Scientist: The site centres on a target lysine, met by charged, polar and aromatic binder side chains alike. The target is a helix-turn-helix protein from Fibrobacter, possibly just one domain of it, and the design is an 87-residue minibinder.

The target sequence: MRYDIDVIQKAEKELLAQMQGATSLTKKRLSLDSGISRQHLGLIAKGKRNFSLKSFCDLADAFGCTATELMAKLEAIMMELVKLQVSMAADKTKGINYVKSTSGKNAQKPSKELKDGKKL

The starting binder: MSAKEYLDGRVFYLTIRIDRAMEVVDDKEKAKLEKLLADFSALNAYVTGTPEENFSPAELKYYNDLVDKNLAIVEKMHAEGKAAAAQ

This is the structural model for those sequences.
């Protein structure tokens, strides 16, 4: 699967938050245990930087898991982010076609919907 | 960090701890842990794939309590397995 950089950054931000919560490690302790600077961890926590391969492996060690296990979790998060984006795009396309079919009475039948039902 | 993100990380962490315990326990205990791993891996996939708005507070509390109970069991099995292997 190819992932856009914004998906990777959002997933790494979420992963860091999840693993810090699960282990109760502060960024200070994590920085000491991983060798990743607190500033770098802070930028990742804001979704503004990525882990390098080395820093990702060092992160996994600090959390007590293998790099393979941590990467599997990262990819699970990225796959769900992509799936959500595809689902939202499909719903928008259906809504647009449905709305154009209904609200453009000269061009389409009922729209949006479901909120008020009569706009099928 | 959202409540869903917190739970997601904790279920994942439990699956990691089950894997570590399986490295040091006997075959009988390993079979129990394999079933737990399957169950909590399925739960992890569910939590990861479920939007936060689809969780009720009662559901989140139920799963967090389930994780607490099983993490305590797994850590005890891990410690006992390590002690036995050291003999």
């Amino acid at each position: 699967m190819r992932y856009d950089i914004d998906v990777i950054q959002k997933a790494e931000k979420e992963l860091l938050a999840q693993m810090q919560g699960a282990t109760s490690l502060t960024k200070k302790r994590l920085s000491l245990d991983s060798g990743i600077s607190r500033q770098h961890l802070g930028l990742i926590a804001k979704g503004k930087r990525n882990f390098s391969l080395k820093s990702f492996c060092d992160l996994a060690d600090a959390f007590g898991c293998t790099a393979t296990e941590l990467m599997a979790k990262l990819e699970a998060i990225m796959m769900e982010l992509v799936k959500l984006q595809v689902s939202m795009a499909a719903d928008k396309t259906k809504g647009i076609n449905y709305v154009k079919s209904t609200s453009g009475k000269n061009a389409q039948k009922p729209s949006k919907e479901l909120k008020d039902g009569k706009k099928l | 960090m959202s409540a869903k993100e917190y739970l997601d990380g904790r279920v994942f962490y439990l699956t990691i701890r089950i894997d570590r315990a399986m490295e040091v326990v006997d075959d009988k205990e390993k079979a129990k842990l394999e079933k737990l791993l399957a169950d909590f891996s399925a739960l992890n996939a569910y939590v990861t794939g479920t939007p936060e708005e689809n969780f009720s507070p009662a559901e989140l509390k139920y799963y967090n309590d389930l994780v607490d109970k099983n993490l305590a069991i797994v850590e005890k099995m891990h410690a006992e397995g390590k002690a036995a292997a050291a003999q």

Colleague: That is the target's Lys73. Structures and outcomes here are computed, not measured, with binding judged from the interfaces of predicted complexes. Each trial mutates the best binder so far, the reference, and is compared with it.

Scientist: The binder's Gly9 only grazes target Gln18 and Ala22. Is Gly9Ala tolerated without loss of affinity?

Colleague: No, predicted affinity falls sharply, and no reliable complex emerges. The first helix probably lies too close to the target here to fit even a methyl group.

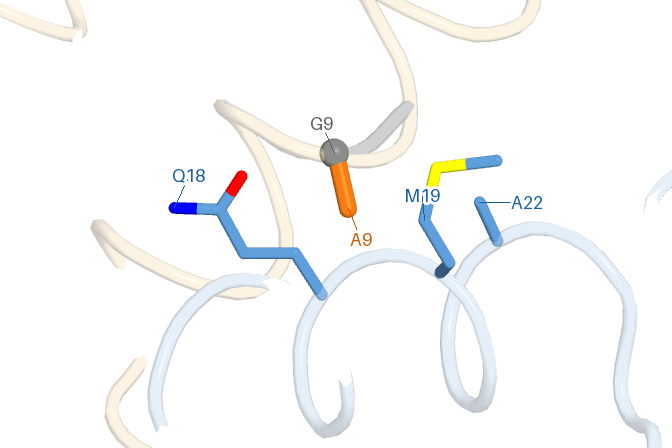
Gly9Ala near target Gln18, Met19 and Ala22, with the old side chain gray, the new one orange and target residues blue. Throughout, dashed lines are the polar contacts of just the one model drawn; some don't hold up in repeat predictions, and the text doesn't count them.

Scientist: Binder Met1 rests on target Ala17, Glu5 on target Glu14, and Ile16 on target Cys65 and Glu69. Does Met1Trp/Glu5Lys/Ile16His leave binding intact?

Colleague: No, it severely impairs predicted binding, leaving the binder's placement uncertain. Rings may fit poorly where methionine and isoleucine sat, but no single mutation can be blamed.

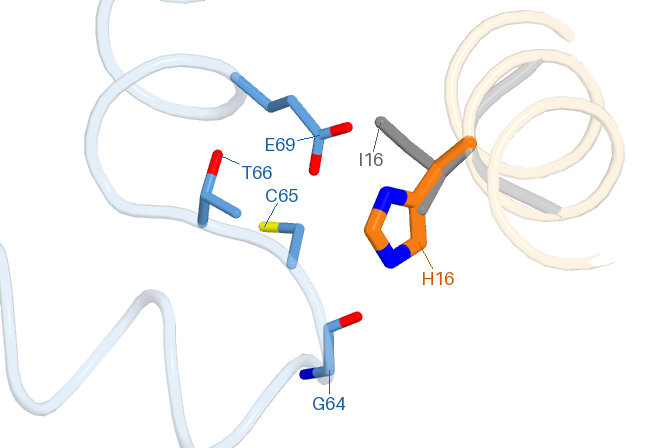
Ile16His near target Gly64, Cys65, Thr66 and Glu69.

Scientist: Besides Ile16, take binder Tyr6, against target Gly21, and binder Asn44, hydrogen-bonded to target Lys73. With Tyr6Asn/Ile16Glu/Asn44Asp, would binding suffer?

Colleague: Yes, it is predicted to suffer badly, with no dependable docking. Repulsion between the new Glu16 and target Glu69 is plausible, though the other mutations may contribute.

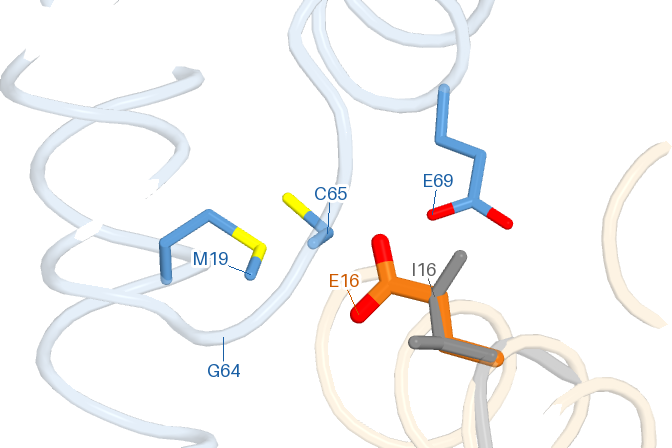
Ile16Glu near target Met19, Gly64, Cys65 and Glu69.

Scientist: Binder Phe12 lies against target Met19 and Lys73. Suppose I claim Phe12Trp binds better than the reference. Do you agree?

Colleague: I disagree; they are predicted to be about equal, so phenylalanine stays. The larger ring also reaches target Cys65, Glu69 and Leu70, but binder Asn44 and Thr48 lose their hydrogen bonds to target Lys73. Gains and losses may cancel.

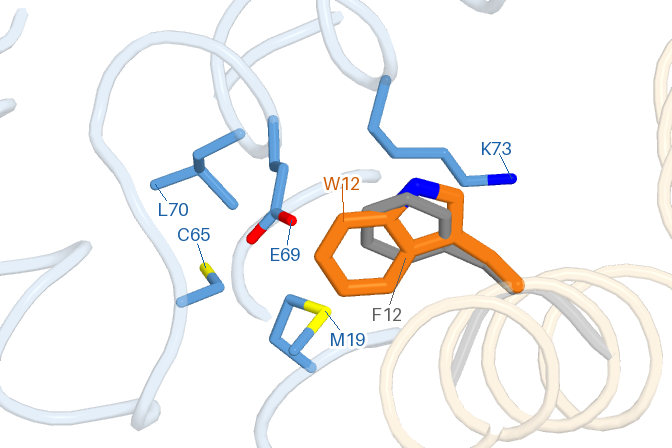
Phe12Trp among target Met19, Cys65, Glu69, Leu70 and Lys73.

Scientist: Binder Lys28 and Tyr46 in the second helix, and Tyr62 in the third, have no lasting target contact. If I introduce Lys28Ala/Tyr46Phe/Tyr62Arg, does binding go down?

Colleague: No, predicted binding rises greatly, and this becomes the reference. Phe46 now meets target Gln108, while Ala28 and Arg62 remain unengaged. Target Gln18 gains packing from binder Met1 and a hydrogen bond from the Gly9 backbone. Losing the hydroxyl may help the ring at 46 settle, but the credit belongs to the set.

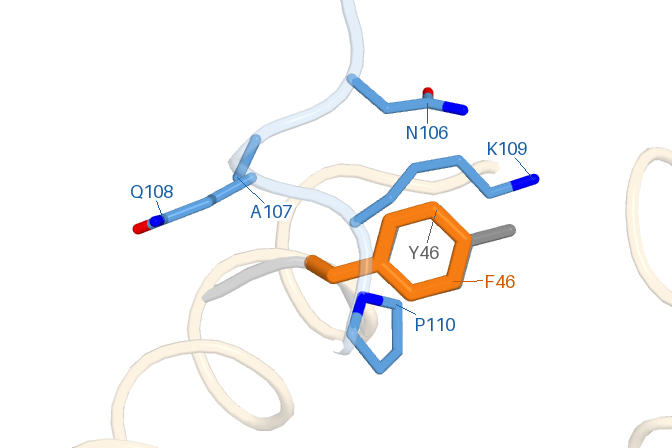
Tyr46Phe beside the target stretch from Asn106 to Pro110.

Scientist: Binder Arg20 forms a salt bridge with target Glu69. Is Arg20Glu tolerated?

Colleague: No, much of the predicted affinity is lost, along with any convincing bound arrangement. Reversing the charge probably turns attraction into repulsion.

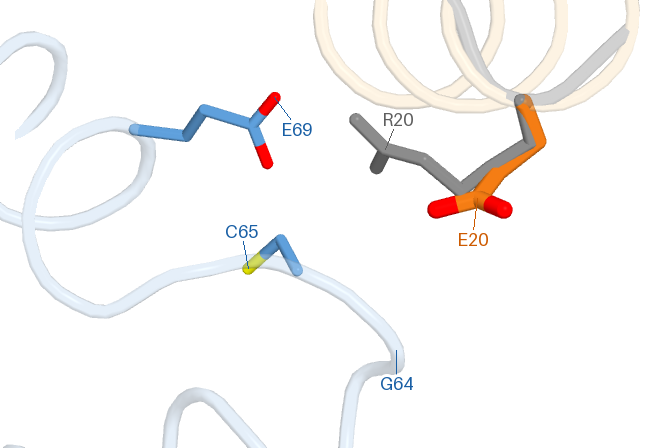
Arg20Glu near target Gly64, Cys65 and Glu69.

Scientist: Met1, at the binder's tip, touches target Ala17 and Gln18. Does Met1His leave binding intact?

Colleague: No, modelled binding is greatly impaired, and the complex is too uncertain to read contacts from. This spot may need a flexible, nonpolar chain, which would also fit the earlier variant containing Met1Trp.

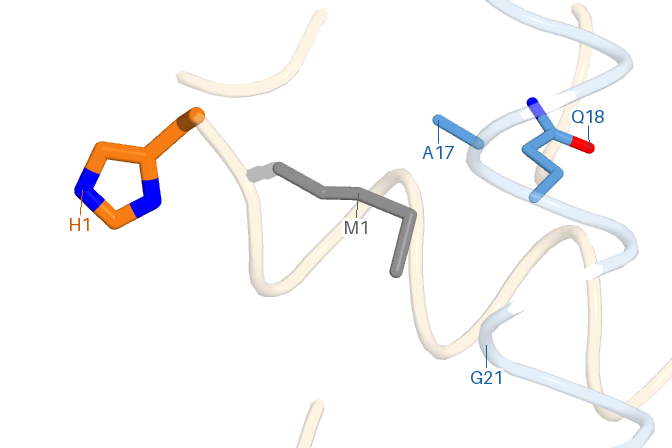
Met1His near target Ala17, Gln18 and Gly21.

Scientist: Binder Glu5 and Asp8 both sit near the like-charged target Glu14. Asp8 also hydrogen-bonds to target Gln18 and salt-bridges target Lys73, while binder Arg62 has no regular partner. Would binding suffer with Glu5Asn/Asp8Ser/Arg62Phe?

Colleague: No, it is expected to hold steady, and the reference stays. Asn5 hydrogen-bonds to target Glu14, Ser8 does so to target Lys73, and Phe62 leans on target Lys115. Reduced repulsion may be offset by losing the salt bridge and binder Asn44's bond to Lys73.

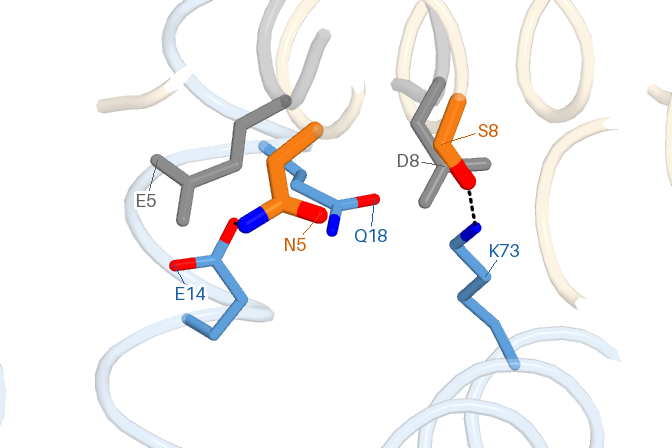
Glu5Asn/Asp8Ser with target Glu14, Gln18 and Lys73.

Scientist: So binder Glu5 still presses against target Glu14. My claim is that Glu5Gln beats the reference. Agree or disagree?

Colleague: Agree, it is predicted to bind better, and it is carried forward. Gln5 keeps the packing and adds a hydrogen bond to Glu14. The amide likely helps by removing the negative charge while preserving the side chain's reach.

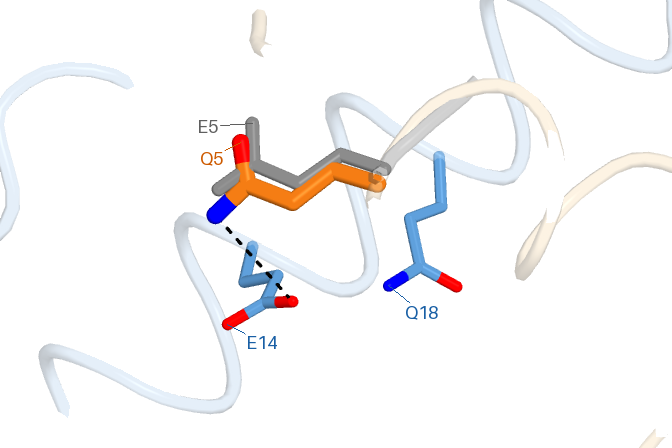
Glu5Gln beside target Glu14 and Gln18.

Scientist: In this reference, binder Phe12 touches target Met19, Leu70 and Lys73. Is Phe12Trp tolerated here without loss of affinity?

Colleague: No, predicted affinity drops. Tryptophan again reaches target Cys65 and Glu69, and again binder Asn44 and Thr48 lose their bonds to target Lys73. A similar trade was neutral before, so its cost seems to depend on the surrounding design.

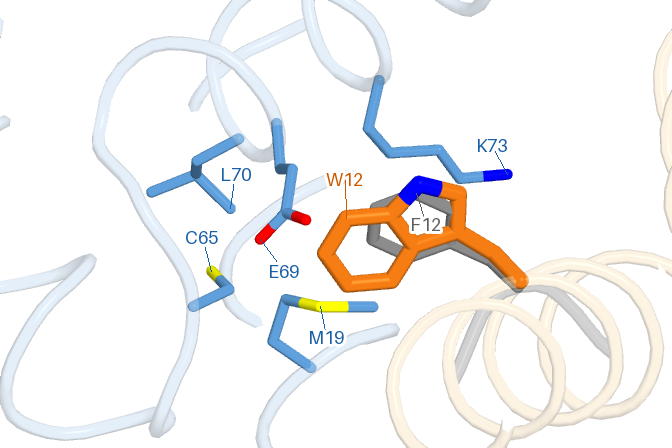
Phe12Trp with target Met19, Cys65, Glu69, Leu70 and Lys73.

Scientist: Gly49, in the binder's second helix, just brushes target Glu80. Does Gly49Tyr leave binding intact?

Colleague: No, it impairs predicted binding, even though tyrosine settles against target Ala76 and Glu80, and binder Met77 reaches target Leu120. These contacts don't explain the loss.

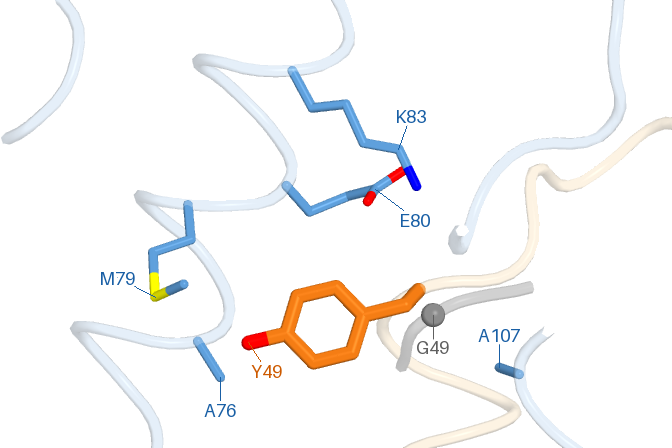
Gly49Tyr near target Ala76, Met79, Glu80, Lys83 and Ala107.

Scientist: Ala72, in the binder's third helix, doesn't consistently touch the target. If Ala72Pro were made, would binding suffer?

Colleague: No, it would hold steady by the predictions, so alanine stays. Pro72 finds no partner either. Binder Arg62 gains a hydrogen bond to the backbone of target Lys115, while binder Tyr6 leaves target Gly21, perhaps an even exchange. Proline can still strain a helix.

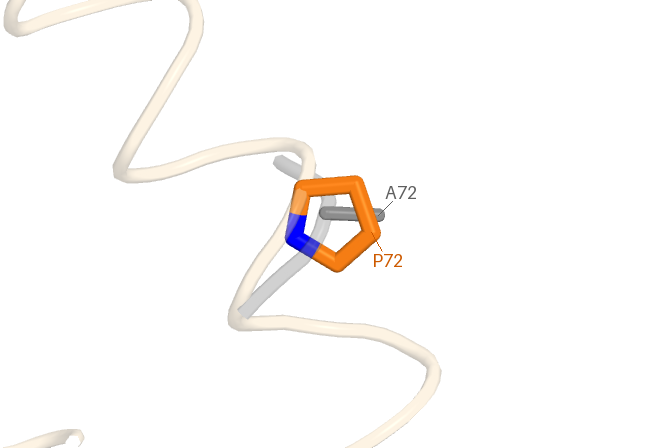
Ala72Pro, with no target residue near enough to draw.

Scientist: Ser41, in the binder's second helix, also lacks a stable target contact. I claim Ser41Thr binds better. Agreed?

Colleague: I disagree; it is predicted to be about equal and isn't kept. Contacts are unchanged, as seems reasonable for a conservative swap off the interface.

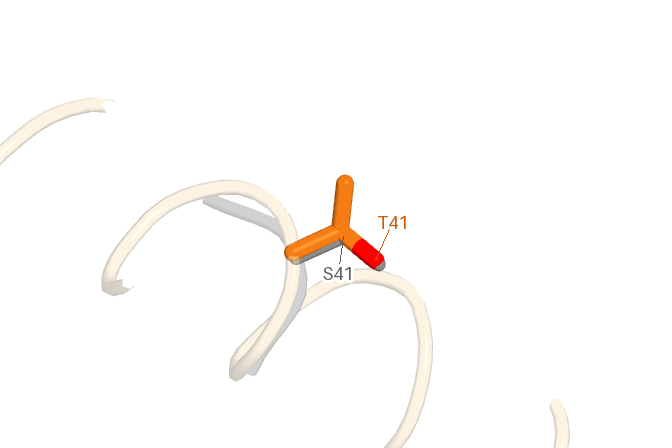
Ser41Thr, with no target residue in drawing range.

Scientist: Nearby binder Asp39 has no persistent target partner. If I introduce Asp39Glu, does binding go down?

Colleague: No, computed binding holds steady, and the reference stands. Glu39 gains no partner, but the binder shifts, with its Met1 leaving target Gln18 and its Tyr6 leaving target Gly21. Those particular contacts may be dispensable.

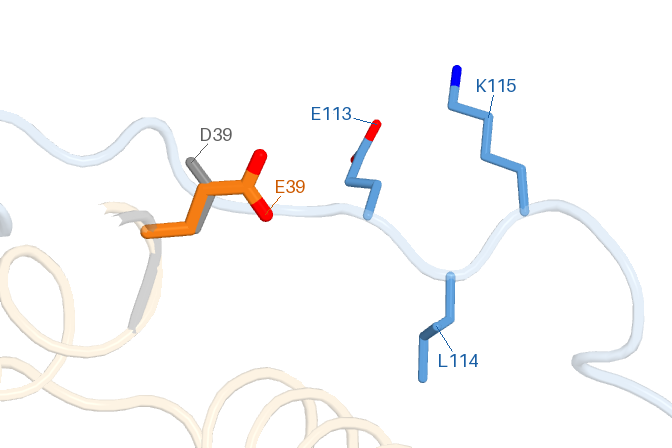
Asp39Glu near target Glu113, Leu114 and Lys115.

Scientist: Binder Asp19 sits near the like-charged target Glu69. Phe12 still lies on target Met19, Leu70 and Lys73, and Gly49 skims target Glu80. Is Phe12Trp/Asp19Lys/Gly49Ala tolerated?

Colleague: Yes, with predicted affinity about unchanged, so it isn't adopted. Lys19 forms a salt bridge with Glu69, Trp12 packs more broadly, and Ala49 grazes target Glu80 and Ala107. Binder Asn44 and Thr48 again lose their bonds to Lys73, which may cancel any benefit.

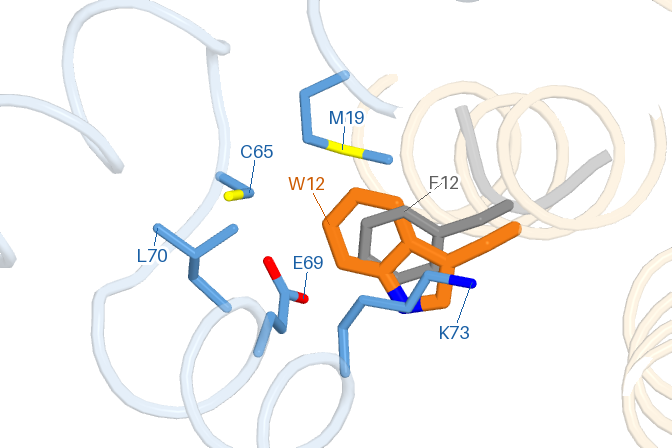
Phe12Trp amid target Met19, Cys65, Glu69, Leu70 and Lys73.

Scientist: Take that same Phe12, plus binder Thr50 in a loop and Ile73 in the third helix, neither of which holds onto the target. Does Phe12Gly/Thr50Met/Ile73Asp leave binding intact?

Colleague: No, predicted binding is far weaker, with no trustworthy placement. Removing the central ring is a likely cause, although the other mutations could also harm the fold or the fit.

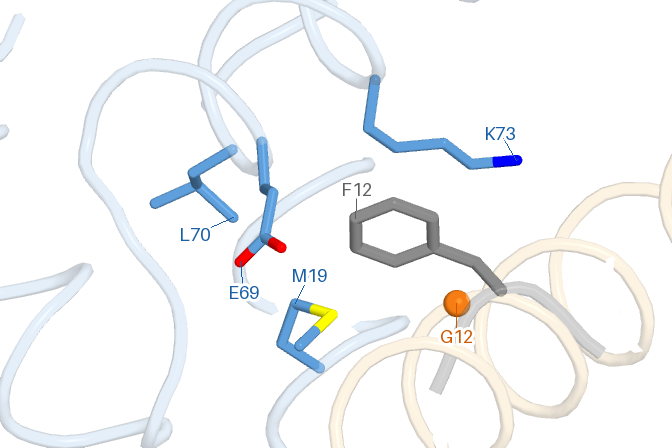
Phe12Gly near target Met19, Glu69, Leu70 and Lys73.

Scientist: Binder Asp19 remains next to target Glu69. Would binding suffer with Asp19Ser?

Colleague: No, it is predicted to improve, making this the reference. Ser19 hardly contacts Glu69, so relief of repulsion is the likely reason. Binder Arg20 also gains a hydrogen bond to the backbone of target Gly64, and binder Leu36 and Phe40 meet target Leu120 and Leu114, respectively. The Met1 contact with target Gln18 and the Tyr6 contact with target Gly21 disappear.

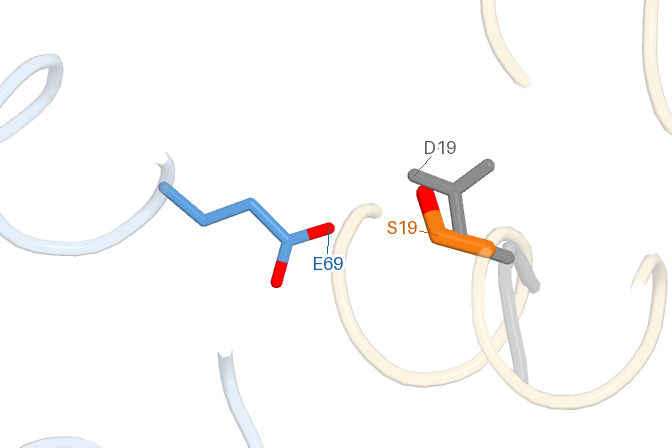
Asp19Ser beside target Glu69.

Scientist: Which design is best overall?

Colleague: Glu5Gln/Asp19Ser/Lys28Ala/Tyr46Phe/Tyr62Arg, which has a confidently modelled interface and is predicted to bind far better than the start.

Its sequence: MSAKQYLDGRVFYLTIRISRAMEVVDDAEKAKLEKLLADFSALNAFVTGTPEENFSPAELKRYNDLVDKNLAIVEKMHAEGKAAAAQ

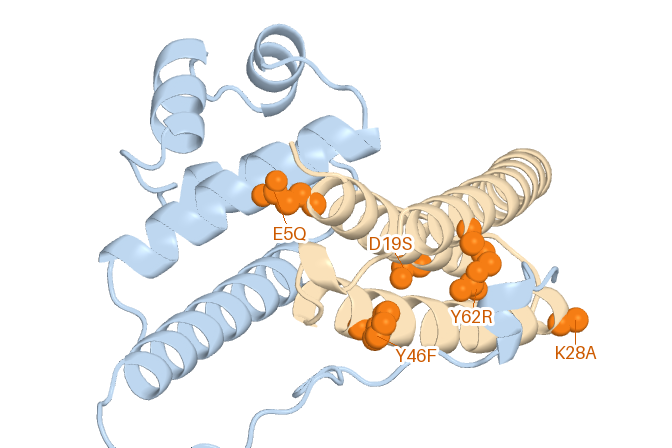
The final complex, with the target pale blue, the binder pale orange and side chains that differ from the start as orange spheres.

Scientist: So what does this target want from a binder?

Colleague: The predictions favor a close-fitting first helix, preceded by a flexible Met1 on target Ala17. That helix offers tiny Gly9 to target Gln18, aromatic Phe12 to target Met19, Leu70 and Lys73, nonpolar Ile16 to target Cys65, and positive Arg20 to target Glu69. Support for Ile16 comes only from contacts and combined mutations. Neutral polar residues at binder positions 5 and 19 are favored over acids facing the target's glutamates.

Around target Lys73, the favored design keeps a salt bridge from Asp8 and hydrogen bonds from Asn44 and Thr48. Nonpolar binder residues, including Leu36, Phe40 and Phe46, hold the target's tail from Ala107 to Leu120.

The predictions argue against enlarging Gly9, placing a ring at binder position 1, an acid at 20 or tyrosine at 49, and trading the hydrogen bonds to target Lys73 for a tryptophan's extra packing at 12.